A minibinder against the GntR-family regulator YhcF

The binder covered a patch of the actinomycete transcriptional regulator YhcF made of two helical stretches and the loops beside them. A proline and a phenylalanine offered nonpolar surface there, surrounded by acidic, basic and small polar side chains. Every structure and outcome described here was computed, with candidates judged on their predicted interfaces and never in an experiment.

The target had the sequence MNEDAGPIFRQVAAEIENAIVDGSLAEESQAPSSNELAAFHRINPATAAKGLNQLVADGVLTKRRGVGMFVATGAREQLLKRRRGEFADQYVRPLMTEAQKLGISAGELAAMIDDWTNQR

The starting binder, 89 residues long, had the sequence EREILRLQFTTEDRRGDRGIVHVRVELDRDGRFRITDLLAMGRAAREARRLVEADIERIVRRVVREIFREVRRRSSGRRRRIFRHRIRR

The two are predicted to dock like this:
Amino acid sequence: MNEDAGPIFRQVAAEIENAIVDGSLAEESQAPSSNELAAFHRINPATAAKGLNQLVADGVLTKRRGVGMFVATGAREQLLKRRRGEFADQYVRPLMTEAQKLGISAGELAAMIDDWTNQR
Amino acid sequence: EREILRLQFTTEDRRGDRGIVHVRVELDRDGRFRITDLLAMGRAAREARRLVEADIERIVRRVVREIFREVRRRSSGRRRRIFRHRIRR
Repeated sequence: MNEDAGPIFRQVAAEIENAIVDGSLAEESQAPSSNELAAFHRINPATAAKGLNQLVADGVLTKRRGVGMFVATGAREQLLKRRRGEFADQYVRPLMTEAQKLGISAGELAAMIDDWTNQR
Repeated sequence: EREILRLQFTTEDRRGDRGIVHVRVELDRDGRFRITDLLAMGRAAREARRLVEADIERIVRRVVREIFREVRRRSSGRRRRIFRHRIRR
């Protein structure tokens, strides 16, 4: 874990989310425990638990008392929808700001995107 | 003193169920390494862990050798990587 990349508990949460999004951690399957995550990452168990509890609060995980935490049904689509909603602020807004400074029109941007898509 | 490497291995069984295994490795400046922990997840987590553990020493040694050679050409620096490897069976 790298503290420079933000709070450790958030990085734990992101790791679990990425596994859900890429399909490796299936919906309704059991997520790693806070103790397993803490041991693996060499972090305080409370910090790992904070990351998992954030995912419960977000509706991504559900807690089964005495058993552990499980990936909620629909969690992958929820995460994709959330990330799609954040996309504009995180990527499009800075893109449009810089394009405006450089005098690049929306039409020119569209052409650039088409060129990138076709050339890969 | 020691660098931390995180390797990621993914598996898929004949049913299409996936497993991920993260491997934590401590690496010194001489290329000596120690595998310190594995974290498996996914529907096929138990099988994925077993497959990775069966070859882990050989795979890690190969990866570490390549990383160590590349890093020695440059000054010591931050190496924060997840190395992905698909295991076939």

The starting design met the target mainly through its second and third strands. On the second, R18 and I20 lay against target S24, H22 touched target F40 and hydrogen-bonded to target E15, and R24 rested on target F40 and R42. On the third, D37 touched F40 and formed a salt bridge with R42, L39 covered target P32, E36 and F40, and M41 also reached P32. In the following loop, binder R43 lay against target A26 and hydrogen-bonded to the backbone of target E27. A script chose the mutations, all of them in the binder, and each candidate was built on and compared with the running best, initially the starting design.

L39D/G42K had lower predicted affinity than the starting design. L39 had filled the space between target P32, E36 and F40, while G42 had only grazed target S24 and L25. The candidate could not be placed on the target with confidence, so its new contacts were unknown. An aspartate at 39 would bring a negative charge against nonpolar surface and close to the acidic E36, and a lysine at 42 would add bulk where there had been no side chain. Either could have been responsible.

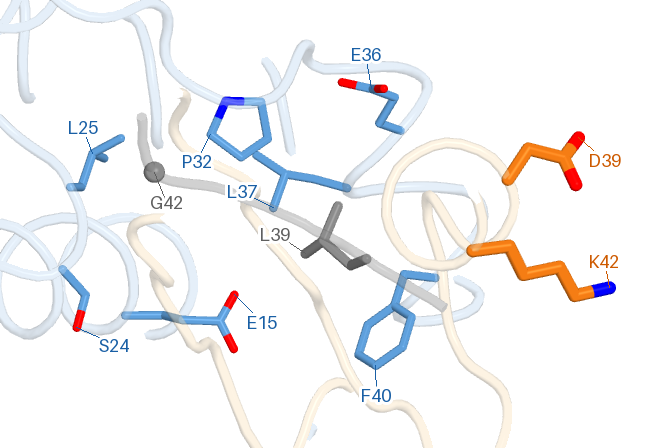
L39D/G42K laid onto the earlier design's pose near target S24, L25, P32, E36 and F40, with old side chains in gray, new ones in orange and target residues in blue. In every panel, a dashed line is a polar contact in that particular model; only those that persist from model to model count as bonds in the text.

R6P left predicted affinity essentially unchanged. R6, on the first strand, had brushed target M1 and H41, and the proline kept no consistent contact. Elsewhere, binder M41 came to rest on target A19 and binder R46 formed a salt bridge with target E36, while R43 lost its hydrogen bond to the E27 backbone. Proline usually disturbs a strand, but here the gains and losses appeared to balance. The mutation was not kept.

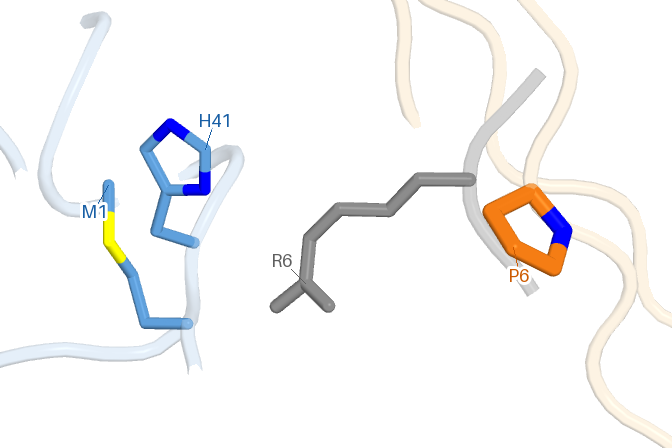
R6P with target M1 and H41.

R24E underperformed in silico. The original arginine had lain against target F40 and R42 despite sharing the positive charge of R42. A glutamate might have been expected to turn that repulsion into attraction, yet no reliable binding pose emerged. This suggested that the long arginine side chain, whose flat guanidinium group can stack on aromatic rings and other arginines, contributed more through packing than it cost in repulsion.

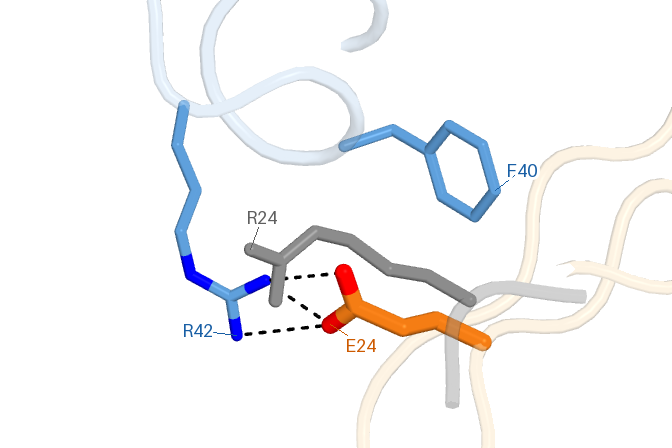
R24E with target F40 and R42.

With D37V, predicted affinity was again lower. The aspartate had touched target F40 and paired with target R42, and the valine candidate had no dependable pose. Valine suits strands and might have suited a neighbouring phenylalanine, but it removed the charge and put a branched group close to the backbone. The result did not distinguish the loss of the salt bridge from a poor fit of the new side chain.

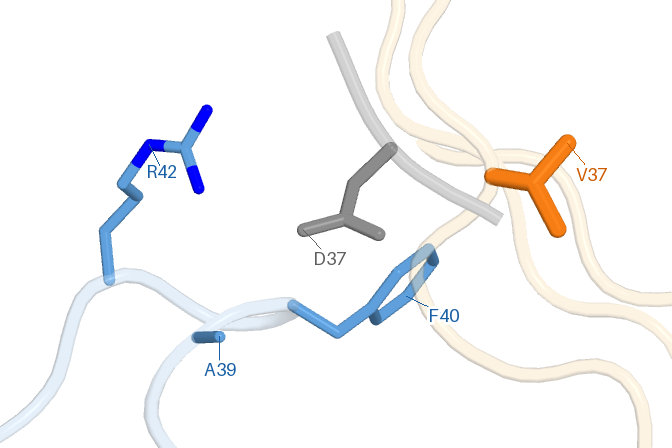
D37V laid onto the earlier design's pose, with target A39, F40 and R42.

R18K performed on a par with the starting design in silico. The arginine had lain against target S24, whereas the lysine only skimmed G23 and S24. Both are long, flexible and positive, and this edge of the interface seemed to accept either. R18 was retained.

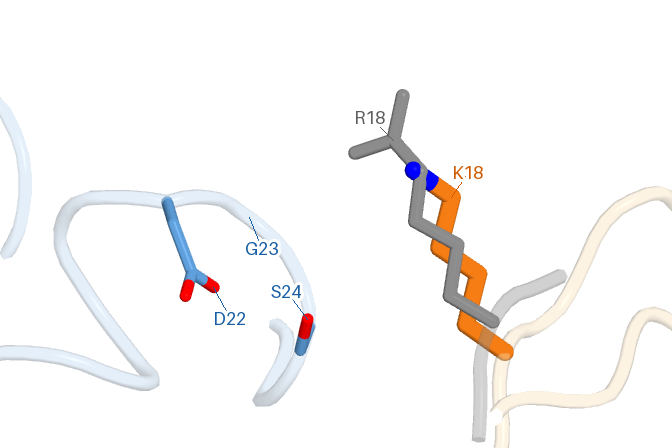
R18K with target D22, G23 and S24.

R24N/T36E lowered predicted affinity. R24 had been packed against target F40 and R42, T36 had made only glancing contact with R42, and the position of the new candidate on the target was uncertain. Asparagine, like glutamate, lacks the reach of arginine, so the outcome was consistent with a need for that reach at 24. A contribution from T36E could not be excluded.

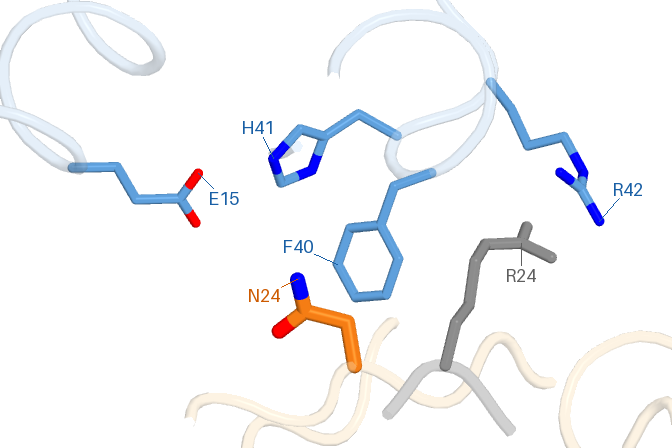
R24N laid onto the earlier design's pose, with target E15, F40, H41 and R42.

M41G/R43K also underperformed in silico. M41 had covered target P32, and R43 had held the target loop at A26 and the backbone of E27. No trustworthy pose was obtained after the change. Glycine removes the methionine's nonpolar surface and loosens a strand, while lysine keeps the charge of arginine with fewer options for hydrogen bonding. Both mutations plausibly weakened this end of the interface, in unknown proportions.

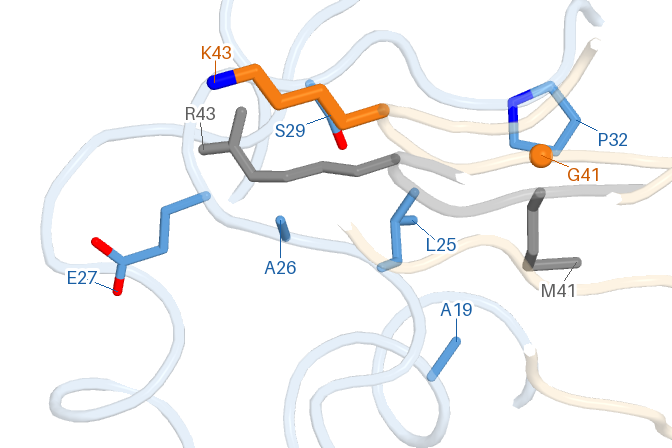
M41G/R43K with target A19, L25, A26, E27, S29 and P32.

T11Y outperformed the starting design in silico and became the running best. Neither the threonine nor the tyrosine, on the first strand, made lasting contact with the target, so the contacts did not explain the gain. An effect on the binder's own sheet was possible but was not demonstrated.

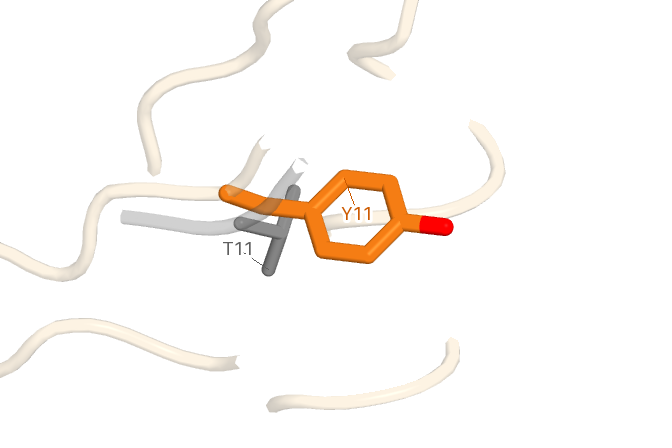
T11Y, with no target residue close enough to be drawn.

For R6E/R24D, predicted affinity was far lower than for the running best. R6 had sat lightly against target M1 and H41 and R24 more firmly against F40 and R42, and the candidate could not be docked convincingly. Since proline had been tolerated at 6, whereas every candidate lacking R24 had fared worse, the short aspartate at 24 was the likelier cause. The double charge reversal, near a surface that included the acidic E15, may have deepened the loss.

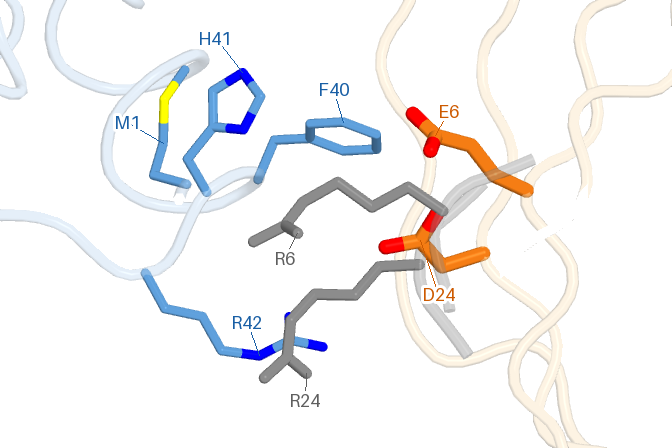
R6E/R24D with target M1, F40, H41 and R42.

L38V/L39V underperformed by a wide margin in silico. L38 had been only marginally in contact with target F40, but L39 had spanned P32, E36 and F40, and the new pose was unreliable. Both positions remained hydrophobic, which suggested that nonpolar character alone was insufficient. A valine at 39 may have been too short or wrongly branched for the site, although the valine at 38 could also have altered the binder's own packing.

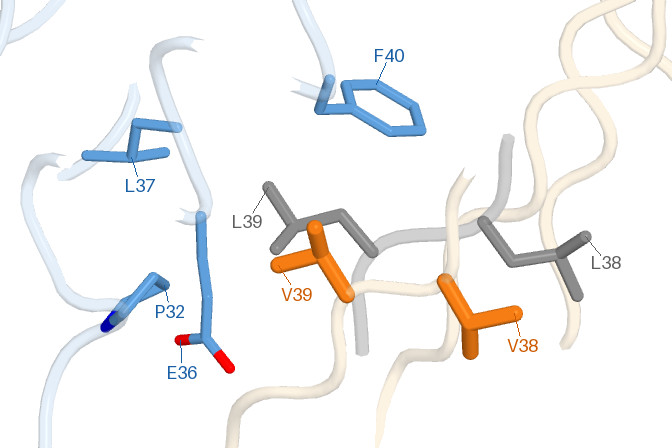
L38V/L39V with target P32, E36, L37 and F40.

H22S/D37G raised predicted affinity, and both mutations joined T11Y in the running best. The histidine had touched target E15 and F40, and the serine kept only F40. The glycine gave up the aspartate's salt bridge with target R42 and stayed just within reach of F40. Meanwhile binder R6 settled against target H41, and binder R84 formed a salt bridge with target D22. Two smaller residues beside F40 may have let the sheet seat itself better, though neither could be credited alone. The salt bridge from 37 was evidently dispensable in this setting, which made poor fit a more attractive explanation for the earlier D37V result.

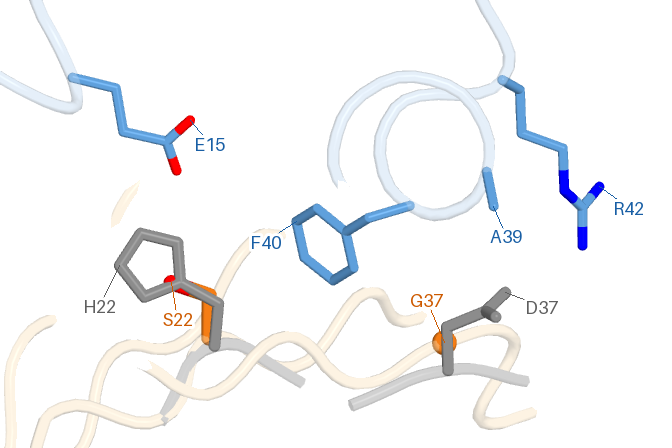
H22S/D37G with target E15, A39, F40 and R42.

Predicted affinity fell with E26R/R43E. In the running best, binder E26 formed a salt bridge with target R42, and the arginine replacing it found no stable partner. At 43, glutamate still touched target A26 and added S29, but the hydrogen bond to the E27 backbone disappeared. R6 also left target H41. Each reversal placed a charge near its like, positive towards target R42 and negative towards target E27 and E28, so either or both could account for the decline.

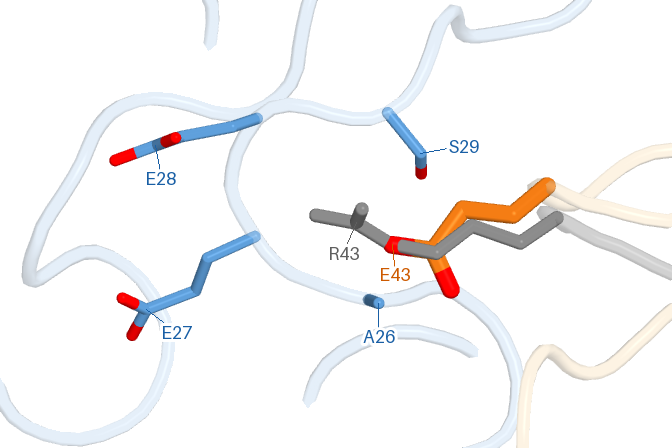
R43E with target A26, E27, E28 and S29.

R79W underperformed the running best in silico. Position 79 lay in a loop, and neither arginine nor tryptophan engaged the target consistently. The one contact lost was elsewhere, between binder R6 and target H41. Any effect was therefore probably indirect, and the contacts did not reveal how it arose.

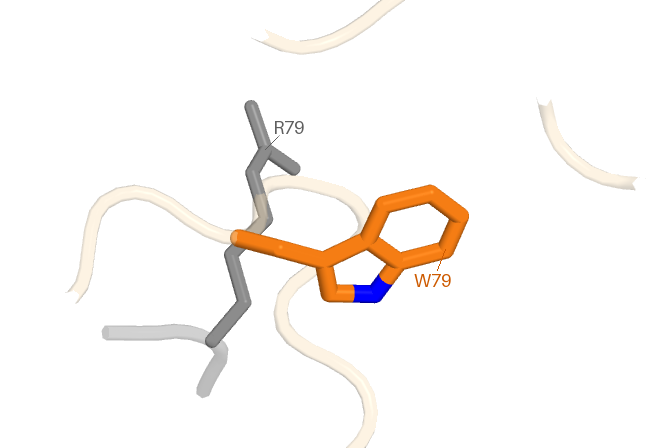
R79W, with no target residue near enough to be drawn.

L39I gave lower predicted affinity as well. The isoleucine kept the leucine's contacts with target P32, E36 and F40 and even added L37, so the loss could not be traced to a missing neighbour. Isoleucine matches leucine in size but branches closer to the backbone. Taken with the aspartate and valine candidates, this single mutation suggested that the site favoured the particular shape of leucine.

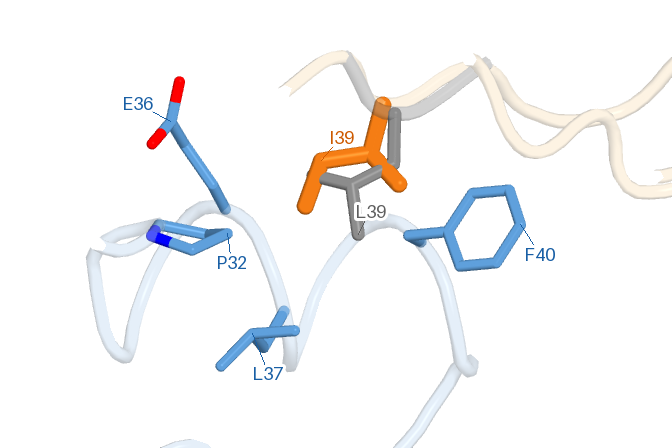
L39I with target P32, E36, L37 and F40.

R6I/I20L outperformed the running best in silico and replaced it. By this stage R6 formed a salt bridge with target E15 and lay against F40 and H41, and the isoleucine retained only the contact with F40. At 20, leucine rested on target S24 as isoleucine had. A compact, strand-favouring hydrophobic residue beside the phenylalanine ring may have been worth more than an exposed ion pair, but a better fit at 20 could equally have contributed.

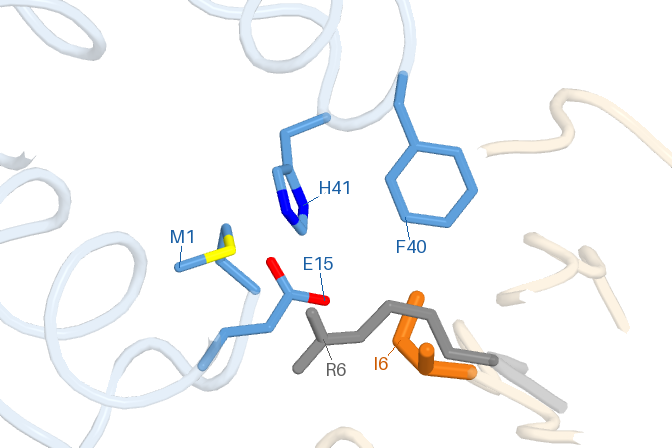
R6I with target M1, E15, F40 and H41.

T36D made no appreciable difference to predicted affinity. T36 now formed a backbone hydrogen bond with target R42, and the aspartate preserved it while adding a salt bridge to the same residue. The attraction may have been offset by the cost of stripping water from the charges, or by the poorer suitability of aspartate for a strand. Threonine was kept.

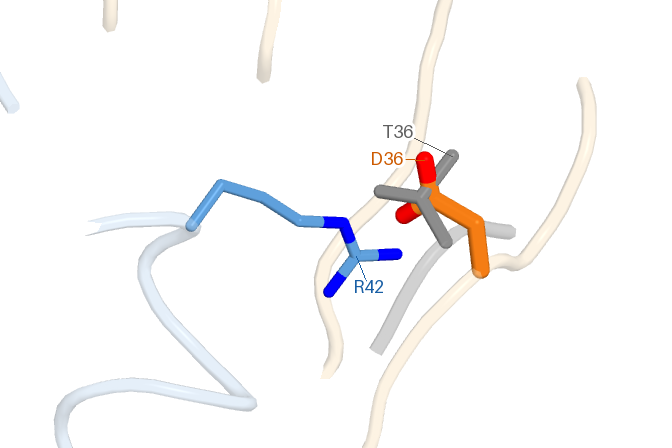
T36D with target R42.

R79Q roughly matched the running best in silico and was not adopted. Like the arginine, the glutamine had no persistent contact with the target. Binder R24 no longer packed against target R42, without evident cost, hinting that F40 was its more important partner.

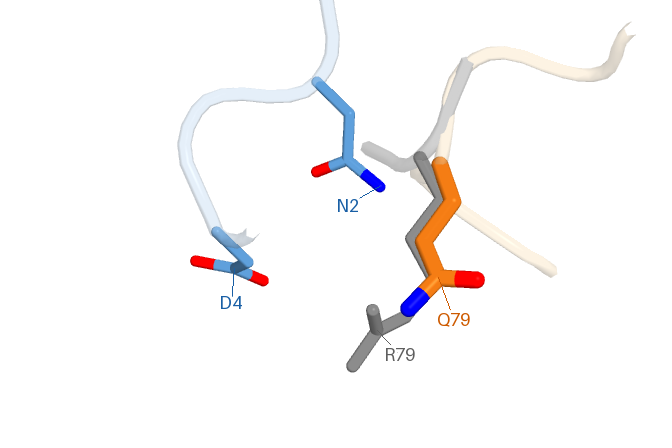
R79Q with target N2 and D4.

With E12V/R79W, predicted affinity stayed about level, and the running best stood. Neither position 12, on the first strand, nor position 79 held a regular contact with the target before or after mutation. Binder R18 lost a hydrogen bond to the backbone of target D22. R79W alone had been unfavourable in an earlier background, and the contacts could not show whether E12V or the intervening R6I/I20L accounted for the difference.

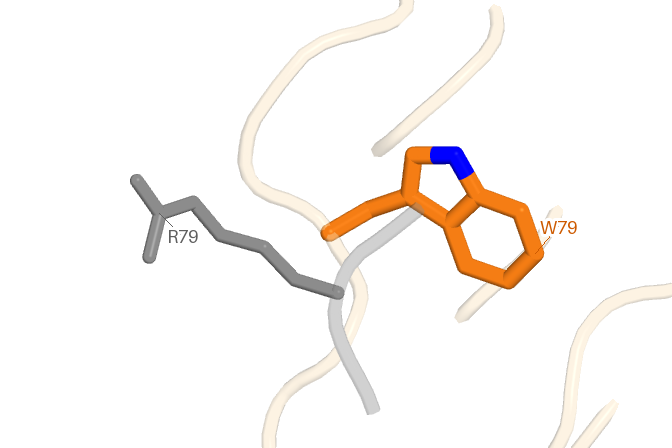
R79W, with the old binder laid onto the new pose and no target residue close enough to be drawn.

The best design overall carried R6I/T11Y/I20L/H22S/D37G. Its interface was modelled with confidence, and its predicted affinity was far higher than that of the starting design.

Its sequence was EREILILQFTYEDRRGDRGLVSVRVELDRDGRFRITGLLAMGRAAREARRLVEADIERIVRRVVREIFREVRRRSSGRRRRIFRHRIRR

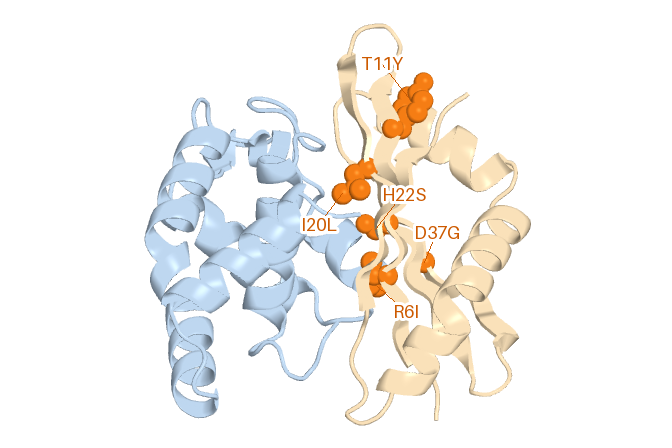
The whole final complex, with the target in pale blue, the binder in pale orange and side chains that differ from the start as orange spheres.

The predictions favoured a binder organised around target F40 and P32. Leucine at 39 spanned both and was preferred even to isoleucine, and the long arginine at 24 lay over F40 despite the nearby charge of target R42. Around the same ring, the favoured combination was a hydrophobic isoleucine at 6 with small residues at 22 and 37, although each arrived as part of a pair. Methionine at 41 covered target I16, L25 and P32. At the rim, R18 and L20 lay along target G23 and S24, R18 and R43 hydrogen-bonded to the backbone of target D22 and E27, T36 made a backbone hydrogen bond with target R42, R80 touched target M1, and R84 paired with target D22. Tyrosine was favoured at 11 for reasons the contacts left open.

The predictions argued against shorter or acidic residues at 24, valine at 37 and any of the replacements tried at 39, and against the paired changes that stripped 41 and altered 43 or reversed the charges at 26 and 43. An added salt bridge to target R42 brought no computed gain, and two improved candidates each gave up a salt bridge, so well-fitted packing around F40 appeared to matter more than further charge pairing.